Q: The target is a four helix bundle protein from Bacteroides: MATYNQLPVYKATYDLLLYVYQIGKDVQRDYRYTLGETLKKDLIAILILIYRANSARQKVETILEAREKLVAVRLQLRLLRDLKQLSLKNYANAALMTESISKQLSAWQKSYEGRSSTD

The starting nanobody is: EVQLVESGGGLVQPGGSLRLSCTASGMIRRIQLMGWYRQAPGNQRELAATIFRRGTTVYADSVKGRFTISRDKNTVYLQMNSLKPEDTAVYYCHLFANTRGGKFGEYWGQGTQVTVSS

Computed backbone of the complex, before any changes:
């Protein structure tokens, strides 16, 4: 079993968190302390869920929770774009990163759904 | 099924006030945020205001200081003061919520017209 920090999905999520901190410098203070902080908290929560899923015997439920939080992250990024707090380029980059994380979480979940055999 | 019922739009003179309301009903487990978007003719829909489950409010710069969003249970309100012709738009209630089975859903109202005209 690989350690959680060696998982590609963990690295992808960590990279998105760093990117959000980087692009957050340009967000107006009022949005940064409200919507920006909620976004960061949700990304940190996803990292914790990936850690738990890596150690869990029953991974599917934990991965589902991470996927639901990623949907919230996508909505929060869209709200920042809608408020003109992200450039189209920065929003597009972040959106592509969330797509990559989503595909990796889905594949991870499906690999353990296929292990529910009669044996 | 989730329903959003909006009210409070209308015609008002510049400098006037209107109060919009929107009530969410149906199989809602937890409201994560409610808010208002608006769309003027020929323009894209834009965010006006949002209120989160825990009470944090977010406003577009164009309405900050004039609009106040609030929520009481499943009803969101938008108090619109010092209205300008530029505020003329269809206002759409917006809901993001957990529904049956823990799934997230995004829901929109039918829209209510606000017209600011001298």
């Amino acid at each position: 079993m690989a350690t959680y920090n060696q998982l590609p999905v963990y690295k992808a999520t960590y990279d998105l968190l760093l990117y959000v901190y980087q692009i957050g410098k340009d967000v107006q203070r009022d949005y940064r302390y409200t919507l920006g902080e909620t976004l960061k908290k949700d990304l940190i929560a996803i990292l914790i869920l990936i850690y738990r899923a890596n150690s869990a015997r029953q991974k599917v439920e934990t991965i589902l929770e991470a996927r639901e939080k990623l949907v919230a992250v996508r909505l929060q990024l869209r709200l920042l774009r809608d408020l003109k707090q992200l450039s189209l380029k920065n929003y597009a980059n972040a959106a592509l990163m969330t797509e990559s994380i989503s595909k990796q979480l889905s594949a991870w979940q499906k690999s353990y759904e296929g292990r529910s055999s009669t044996d | 099924e989730v329903q959003l019922v909006e009210s409070g739009g209308g015609l008002v003179q510049p400098g006037g006030s209107l109060r919009l309301s929107c009530t969410a009903s149906g199989m809602i487990r937890r409201i994560q945020l409610m808010g208002w978007y608006r769309q003027a003719p020929g323009n894209q829909r834009e965010l006006a205001a949002t209120i989160f489950r825990r009470g944090t409010t977010v406003y577009a710069d164009s309405v900050k200081g004039r609009f106040t969003i609030s929520r009481d249970k499943n009803t969101v309100y938008l108090q619109m003061n010092s209205l300008k012709p530029e505020d003329t738009a269809v206002y759409y209630c917006h809901l993001f919520a957990n529904t049956r089975g823990g799934k997230f859903g995004e829901y929109w109202g039918q829209g209510t017209q606000v017209t600011v005209s001298s």

A: Every structure and outcome here is a computed prediction, with no laboratory measurement behind it.

Q: Is binding lost with Phe96Leu and Asn98Ser in the binder's CDR3?

A: No, a gain is predicted, and this mutant becomes the parent for further mutations. Leu96 keeps the phenylalanine's contacts with target Val71 and Leu75 and adds Ala72. Ser98 hydrogen-bonds to target Glu68, whereas Asn98 has no stable partner. Elsewhere, binder Tyr37 loses its hydrogen bond to target Asp82. Smaller side chains may fit this helix better, but neither mutation can be credited alone.

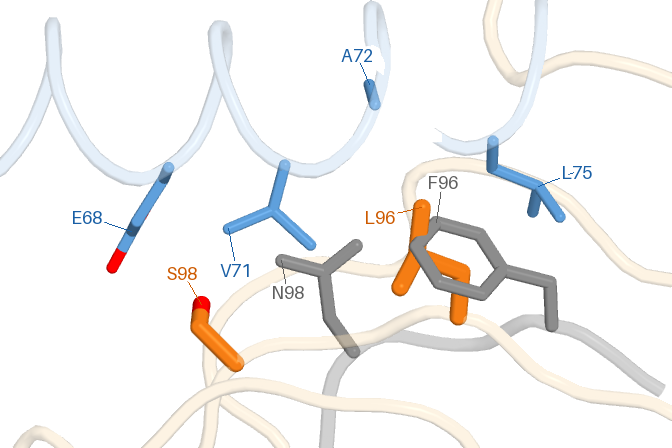
Phe96Leu and Asn98Ser, with old side chains in gray, new ones in orange, and target Glu68, Val71, Ala72 and Leu75 in blue. In every panel, a dashed line is a polar contact in that particular model; only those that persist from model to model count as bonds in the text.

Q: In the model, does Thr56Gln in CDR2 tighten or loosen the complex?

A: It loosens the modelled complex, so the parent stays. Either side chain rests against target Thr34, but binder Asp61 loses its packing and backbone hydrogen bond with target Tyr31. The longer glutamine may shift this edge of the interface.

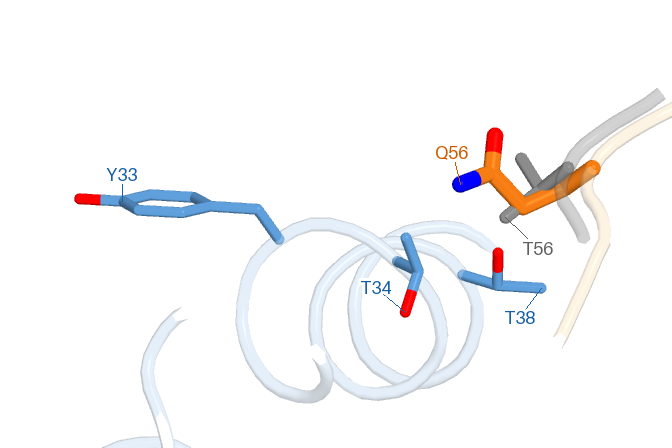
Thr56Gln beside target Tyr33, Thr34 and Thr38.

Q: Does Arg54Gln, also in CDR2, make a better or a worse binder?

A: Neither; predicted binding stays comparable, and the parent is retained. Neither arginine nor glutamine engages the target consistently in this background, which suggests that the positive charge is dispensable.

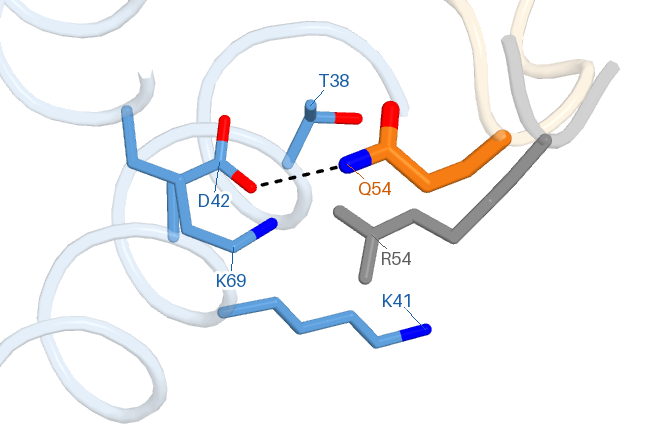
Arg54Gln with target Thr38, Lys41, Asp42 and Lys69.

Q: Can I order Thr50Gly with Glu106Trp without worrying about losing binding?

A: No, predicted binding drops sharply, and both are set aside. In the parent, CDR2's Thr50 only grazes target Leu79, while CDR3's Glu106 forms a salt bridge with target Arg78. The mutant cannot be placed reliably on the target. Tryptophan cannot supply the negative charge, and glycine may make the strand too flexible, so either could be responsible.

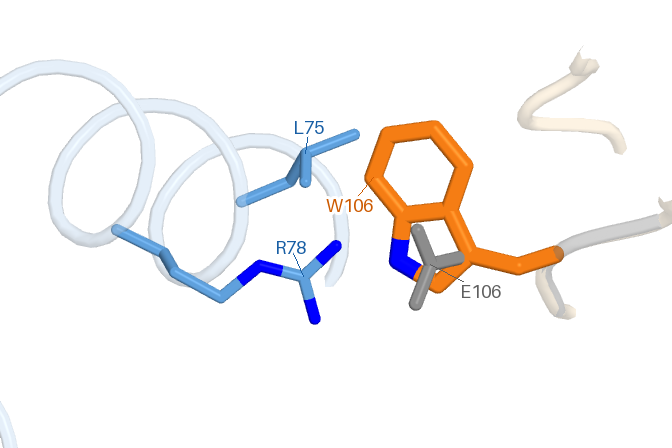
Glu106Trp laid onto the parent's pose, with target Leu75 and Arg78.

Q: Is the mutant with Phe52Leu in CDR2 and Phe104Lys in CDR3 likely to gain or lose affinity?

A: It is predicted to lose affinity, so both phenylalanines stay. Phe52 lies against target Leu35, Thr38 and Gln76, and leucine keeps only Thr38. Phe104 covers target Arg67, Glu68 and Val71, while lysine just brushes Val71. New hydrogen bonds to target Gln28 and Asp82 apparently cannot make up for removing both rings.

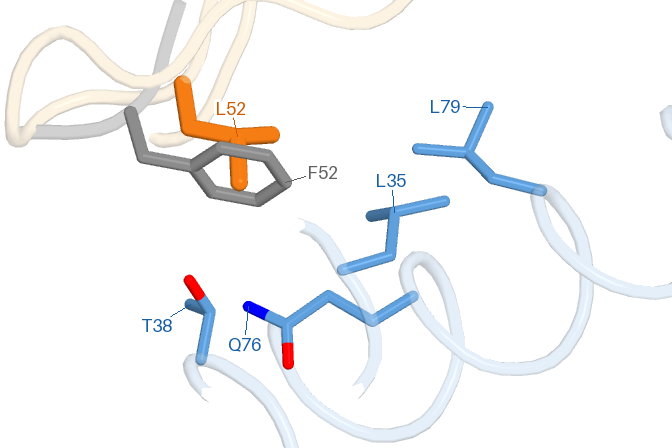
Phe52Leu among target Leu35, Thr38, Gln76 and Leu79.

Q: Is binding lost when Arg30Leu in CDR1 is combined with Arg54Gln?

A: No, predicted binding improves, and both carry forward. Binder Arg30 gives up a salt bridge with target Glu65, and neither new residue finds a steady partner, so the contacts do not explain the gain. Arg54Gln alone is neutral in the same parent, which points to Leu30 or to the combination.

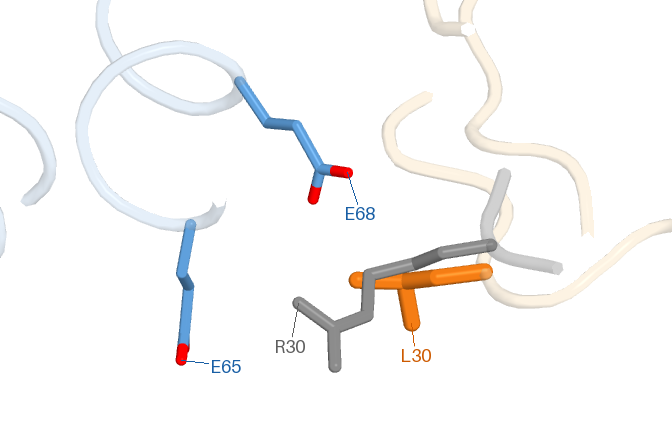
Arg30Leu near target Glu65 and Glu68.

Q: Does Leu96Arg tighten or loosen the modelled complex?

A: It loosens it greatly in the model, and the parent keeps leucine. Leu96 sits against target Ala72 and Leu75, while the arginine mutant has no dependable predicted arrangement. A long, charged side chain is probably costly to bury against this nonpolar patch.

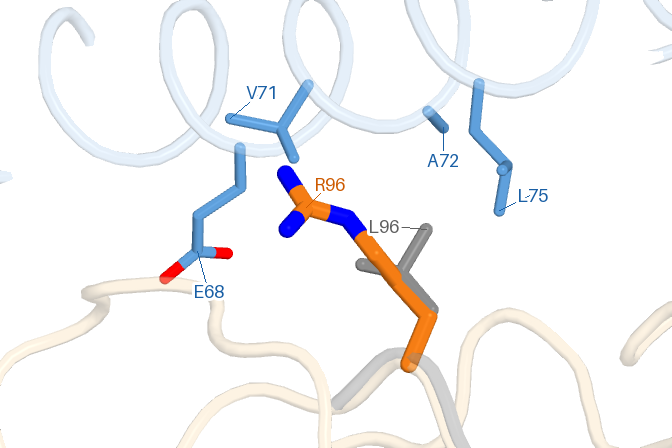
Leu96Arg laid onto the parent's pose, with target Glu68, Val71, Ala72 and Leu75.

Q: Is the binder better or worse with Leu33Val in CDR1?

A: Better, by prediction, and this is the new parent. Both side chains touch target Leu75, but hydrogen bonds appear elsewhere, from binder Gln32 to the backbone of target Glu68 and from binder Thr56 to target Thr38. The shorter valine may let the loops settle closer while preserving the hydrophobic contact.

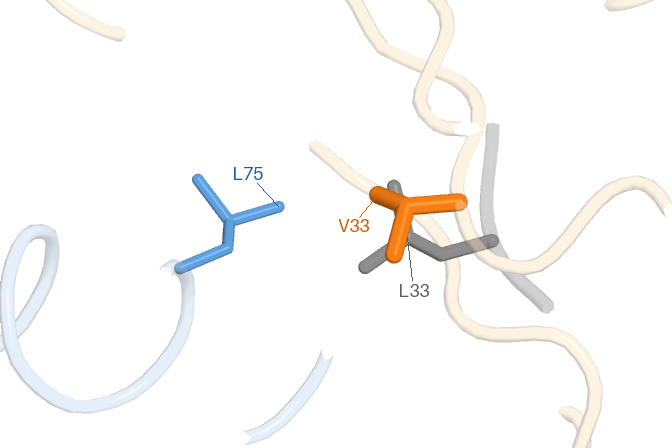
Leu33Val against target Leu75.

Q: Can I order Ser98Leu and expect to keep binding?

A: No, a large drop is predicted, so serine stays. In the parent, Ser98 nestles against target Glu68 and hydrogen-bonds to it; the mutant's placement is too uncertain to read contacts from. Leucine has no hydroxyl to offer the carboxylate, and its bulk may not fit.

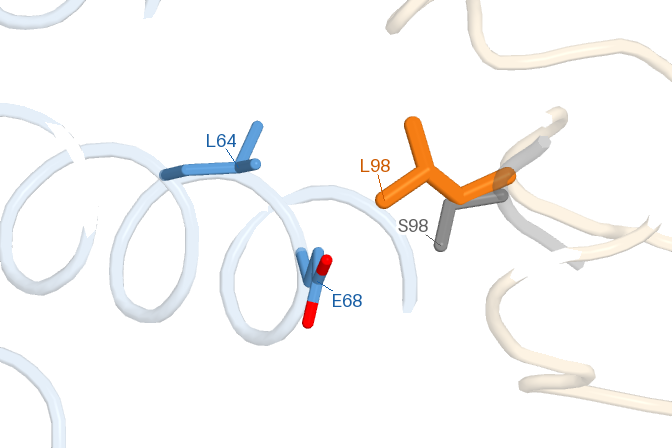
Ser98Leu with target Leu64 and Glu68.

Q: Assess whether Gln54Tyr with Val58Ile, both in CDR2, is likely to gain or lose affinity.

A: A loss is expected, and the pair is dropped. In the current parent, Gln54 hydrogen-bonds to target Asp42, whereas tyrosine only skims target Lys69. Ile58 keeps valine's contacts with target Tyr31 and Leu35 and adds Thr34. Binder Arg53 also comes near the like charge of target Lys69. That repulsion and the missing bond may outweigh the added packing.

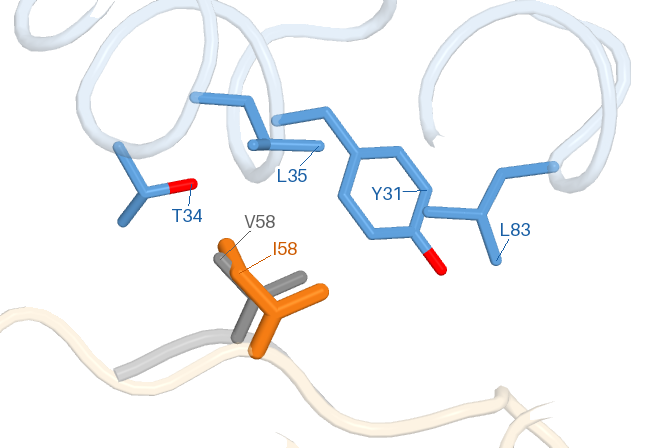
Val58Ile with target Tyr31, Thr34, Leu35 and Leu83.

Q: Is binding lost with Arg29Glu in CDR1 and Tyr59Glu in CDR2?

A: Yes, predicted binding declines steeply, and the parent stands. Arg29 forms salt bridges with target Glu61 and Glu68; glutamate loses both and would be repelled by that acidic surface. Binder position 59 keeps its backbone hydrogen bond to target Tyr31. The charge reversal is thus the likelier cause, though this mutant does not isolate it.

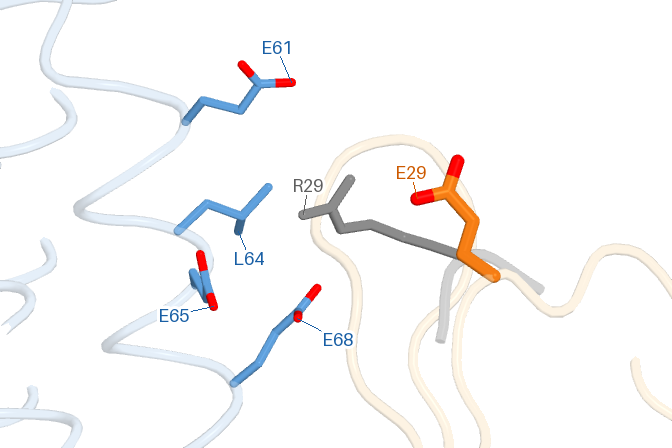
Arg29Glu with target Glu61, Leu64, Glu65 and Glu68.

Q: Does Phe104Asp tighten or loosen the complex?

A: It loosens the computed complex and is not kept. The ring spans target Leu64, Arg67, Glu68 and Val71, while aspartate reaches only Val71. Binder Ser98 also loses its hydrogen bond to target Glu68. This stretch of helix seems to prefer a broad nonpolar face, which can lie along the carbon stems of even charged residues.

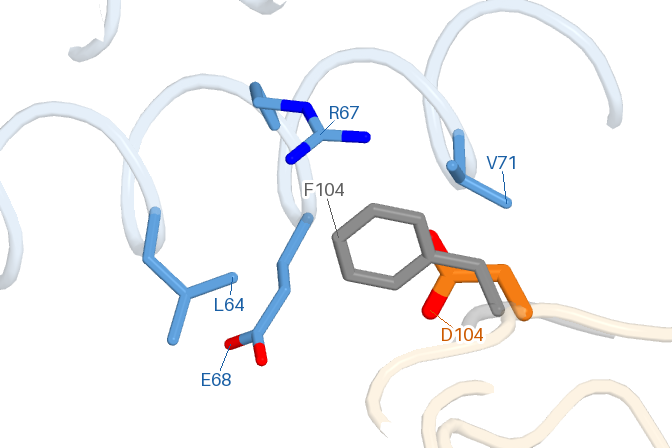
Phe104Asp with target Leu64, Arg67, Glu68 and Val71.

Q: Does Tyr59Phe make this a better or a worse binder?

A: Neither; the prediction is about the same, and the parent keeps tyrosine. The hydrogen bond to target Tyr31 comes from the binder's backbone and survives the mutation, so the side-chain hydroxyl appears unnecessary.

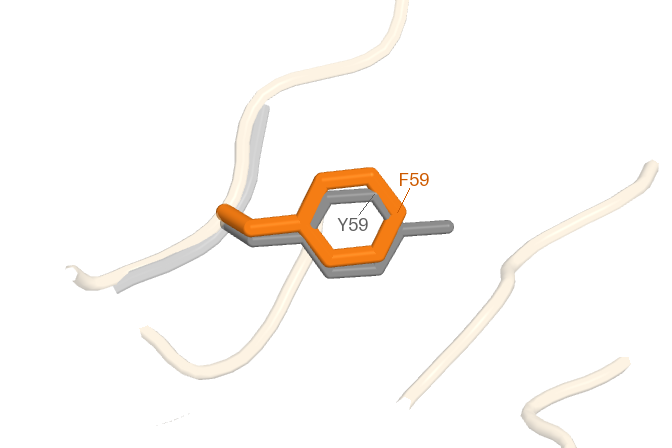
Tyr59Phe, with no target residue close enough to be drawn.

Q: Can I order Arg29Asn without risking binding?

A: No, binding is expected to drop, so arginine stays. The short, neutral asparagine loses the salt bridges to target Glu61 and Glu68, and packing thins at binder Phe52, Leu96 and Ser98. Since a neutral replacement also hurts, arginine's charge and reach probably contribute in their own right.

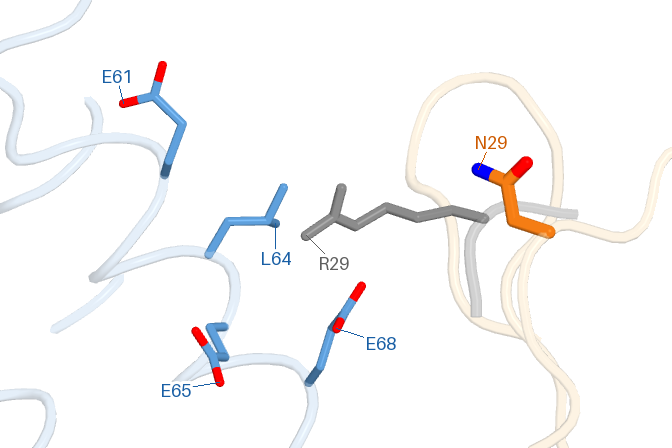
Arg29Asn with target Glu61, Leu64, Glu65 and Glu68.

Q: Is Leu96Ile likely to gain or lose affinity?

A: It is predicted to lose a great deal, and leucine remains. In this parent, Leu96 meets target Val71, Ala72 and Leu75, while isoleucine retains only Leu75. Binder Phe52 also loses touch with target Thr38. The isomers share size and hydrophobicity, so shape is the likely issue: isoleucine branches closer to the backbone.

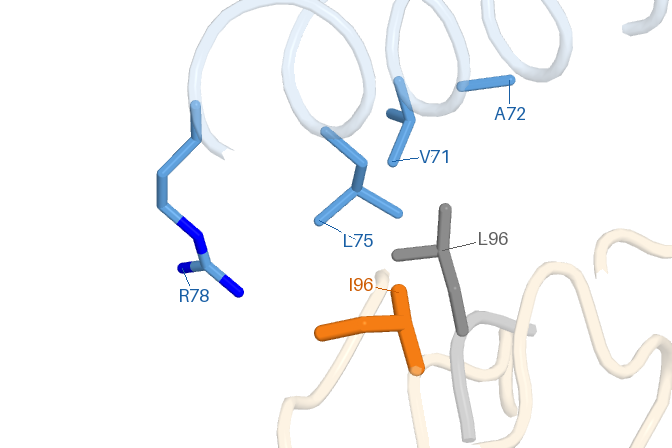
Leu96Ile with target Val71, Ala72, Leu75 and Arg78.

Q: Is binding lost with Gln32Met in CDR1?

A: No, it is predicted to strengthen, and the mutant becomes the parent. Methionine gives up glutamine's hydrogen bond to the backbone of target Glu68, but still lies against that residue and also reaches target Val71. A flexible nonpolar chain may suit this border of the hydrophobic patch, even though binder Phe52 and Leu96 lose contact with target Thr38 and Ala72, respectively.

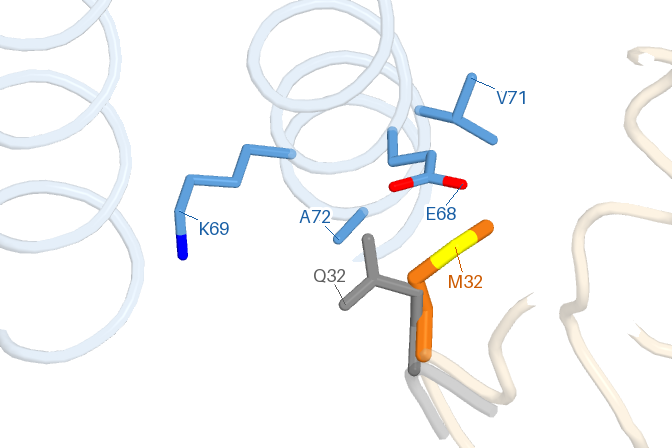
Gln32Met with target Glu68, Lys69, Val71 and Ala72.

Q: Do Val58Arg and Phe104Glu together tighten or loosen the complex?

A: They loosen the modelled complex severely, and neither is kept. In the parent, Val58 rests on target Tyr31 and Leu35, and Phe104 on target Leu64, Arg67, Glu68 and Val71. No trustworthy binding position emerges for the mutant. Charged replacements plausibly disrupt both packing sites, but their shares cannot be separated.

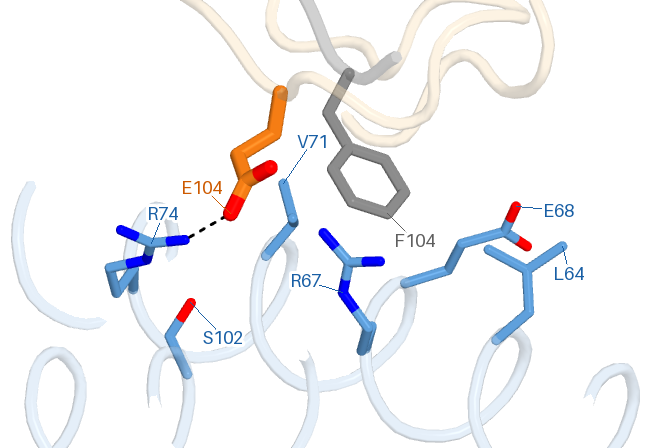
Phe104Glu laid onto the parent's pose, with target residues including Leu64, Arg67, Glu68 and Val71.

Q: Is the binder better or worse with Gln54Phe?

A: Far worse, by prediction, so glutamine stays. Gln54 touches target Thr38 and hydrogen-bonds to target Asp42, while phenylalanine makes no lasting contact. Together with the tyrosine-containing mutant, this suggests that an aromatic ring suits this polar spot poorly.

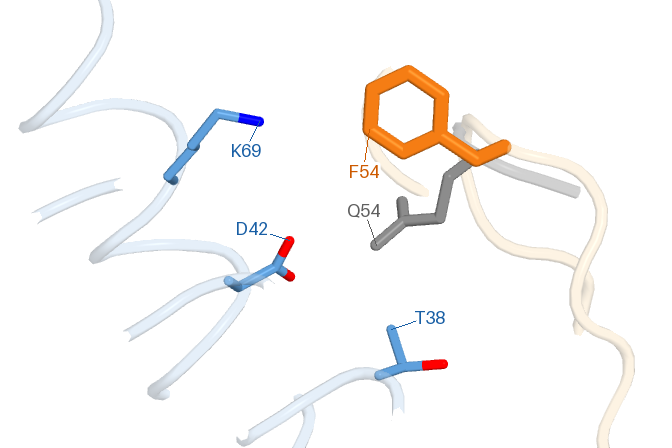
Gln54Phe with target Thr38, Asp42 and Lys69.

Q: Which design comes out best overall?

A: The one carrying Arg30Leu, Gln32Met, Leu33Val, Arg54Gln, Phe96Leu and Asn98Ser. It is predicted to bind far better than the start, with a confidently modelled interface.

Its sequence is: EVQLVESGGGLVQPGGSLRLSCTASGMIRLIMVMGWYRQAPGNQRELAATIFRQGTTVYADSVKGRFTISRDKNTVYLQMNSLKPEDTAVYYCHLLASTRGGKFGEYWGQGTQVTVSS

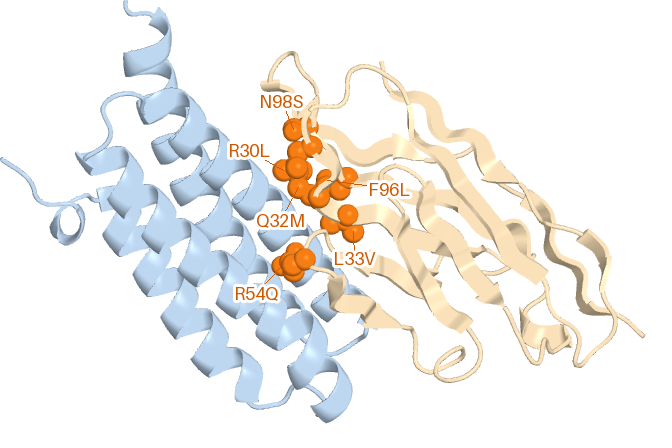
The whole final complex, with the target in pale blue, the binder in pale orange, and side chains that differ from the start as orange spheres.

Q: What does this target want from a binder?

A: The predictions favor closely fitted nonpolar side chains over target Val71 and Leu75: leucine at binder position 96, valine at 33 and methionine at 32, with Phe104 extending the cover toward target Leu64. Binder Leu47, Phe52 and Val58 cover a second patch around target Tyr31, Leu35, Leu79 and Leu83.

Around that packing, they favor matched polar partners: binder Arg29 for target Glu61 and Glu68, the small Ser98 for target Glu68, Gln54 for target Asp42, and Thr56 for target Thr34 and Thr38. The best design also keeps salt bridges from binder Glu106 to target Arg78 and from binder Lys64 to target Asp30, plus hydrogen bonds to target Tyr31, though no mutant isolates their worth.

On the binder, the predictions argue against charge at 96 or 104, isoleucine at 96, leucine at 98, glutamine at 56, aromatic rings at 54, and removing the positive charge at 29. They treat even similar hydrophobic residues very differently, so side-chain shape deserves as much attention as chemical class.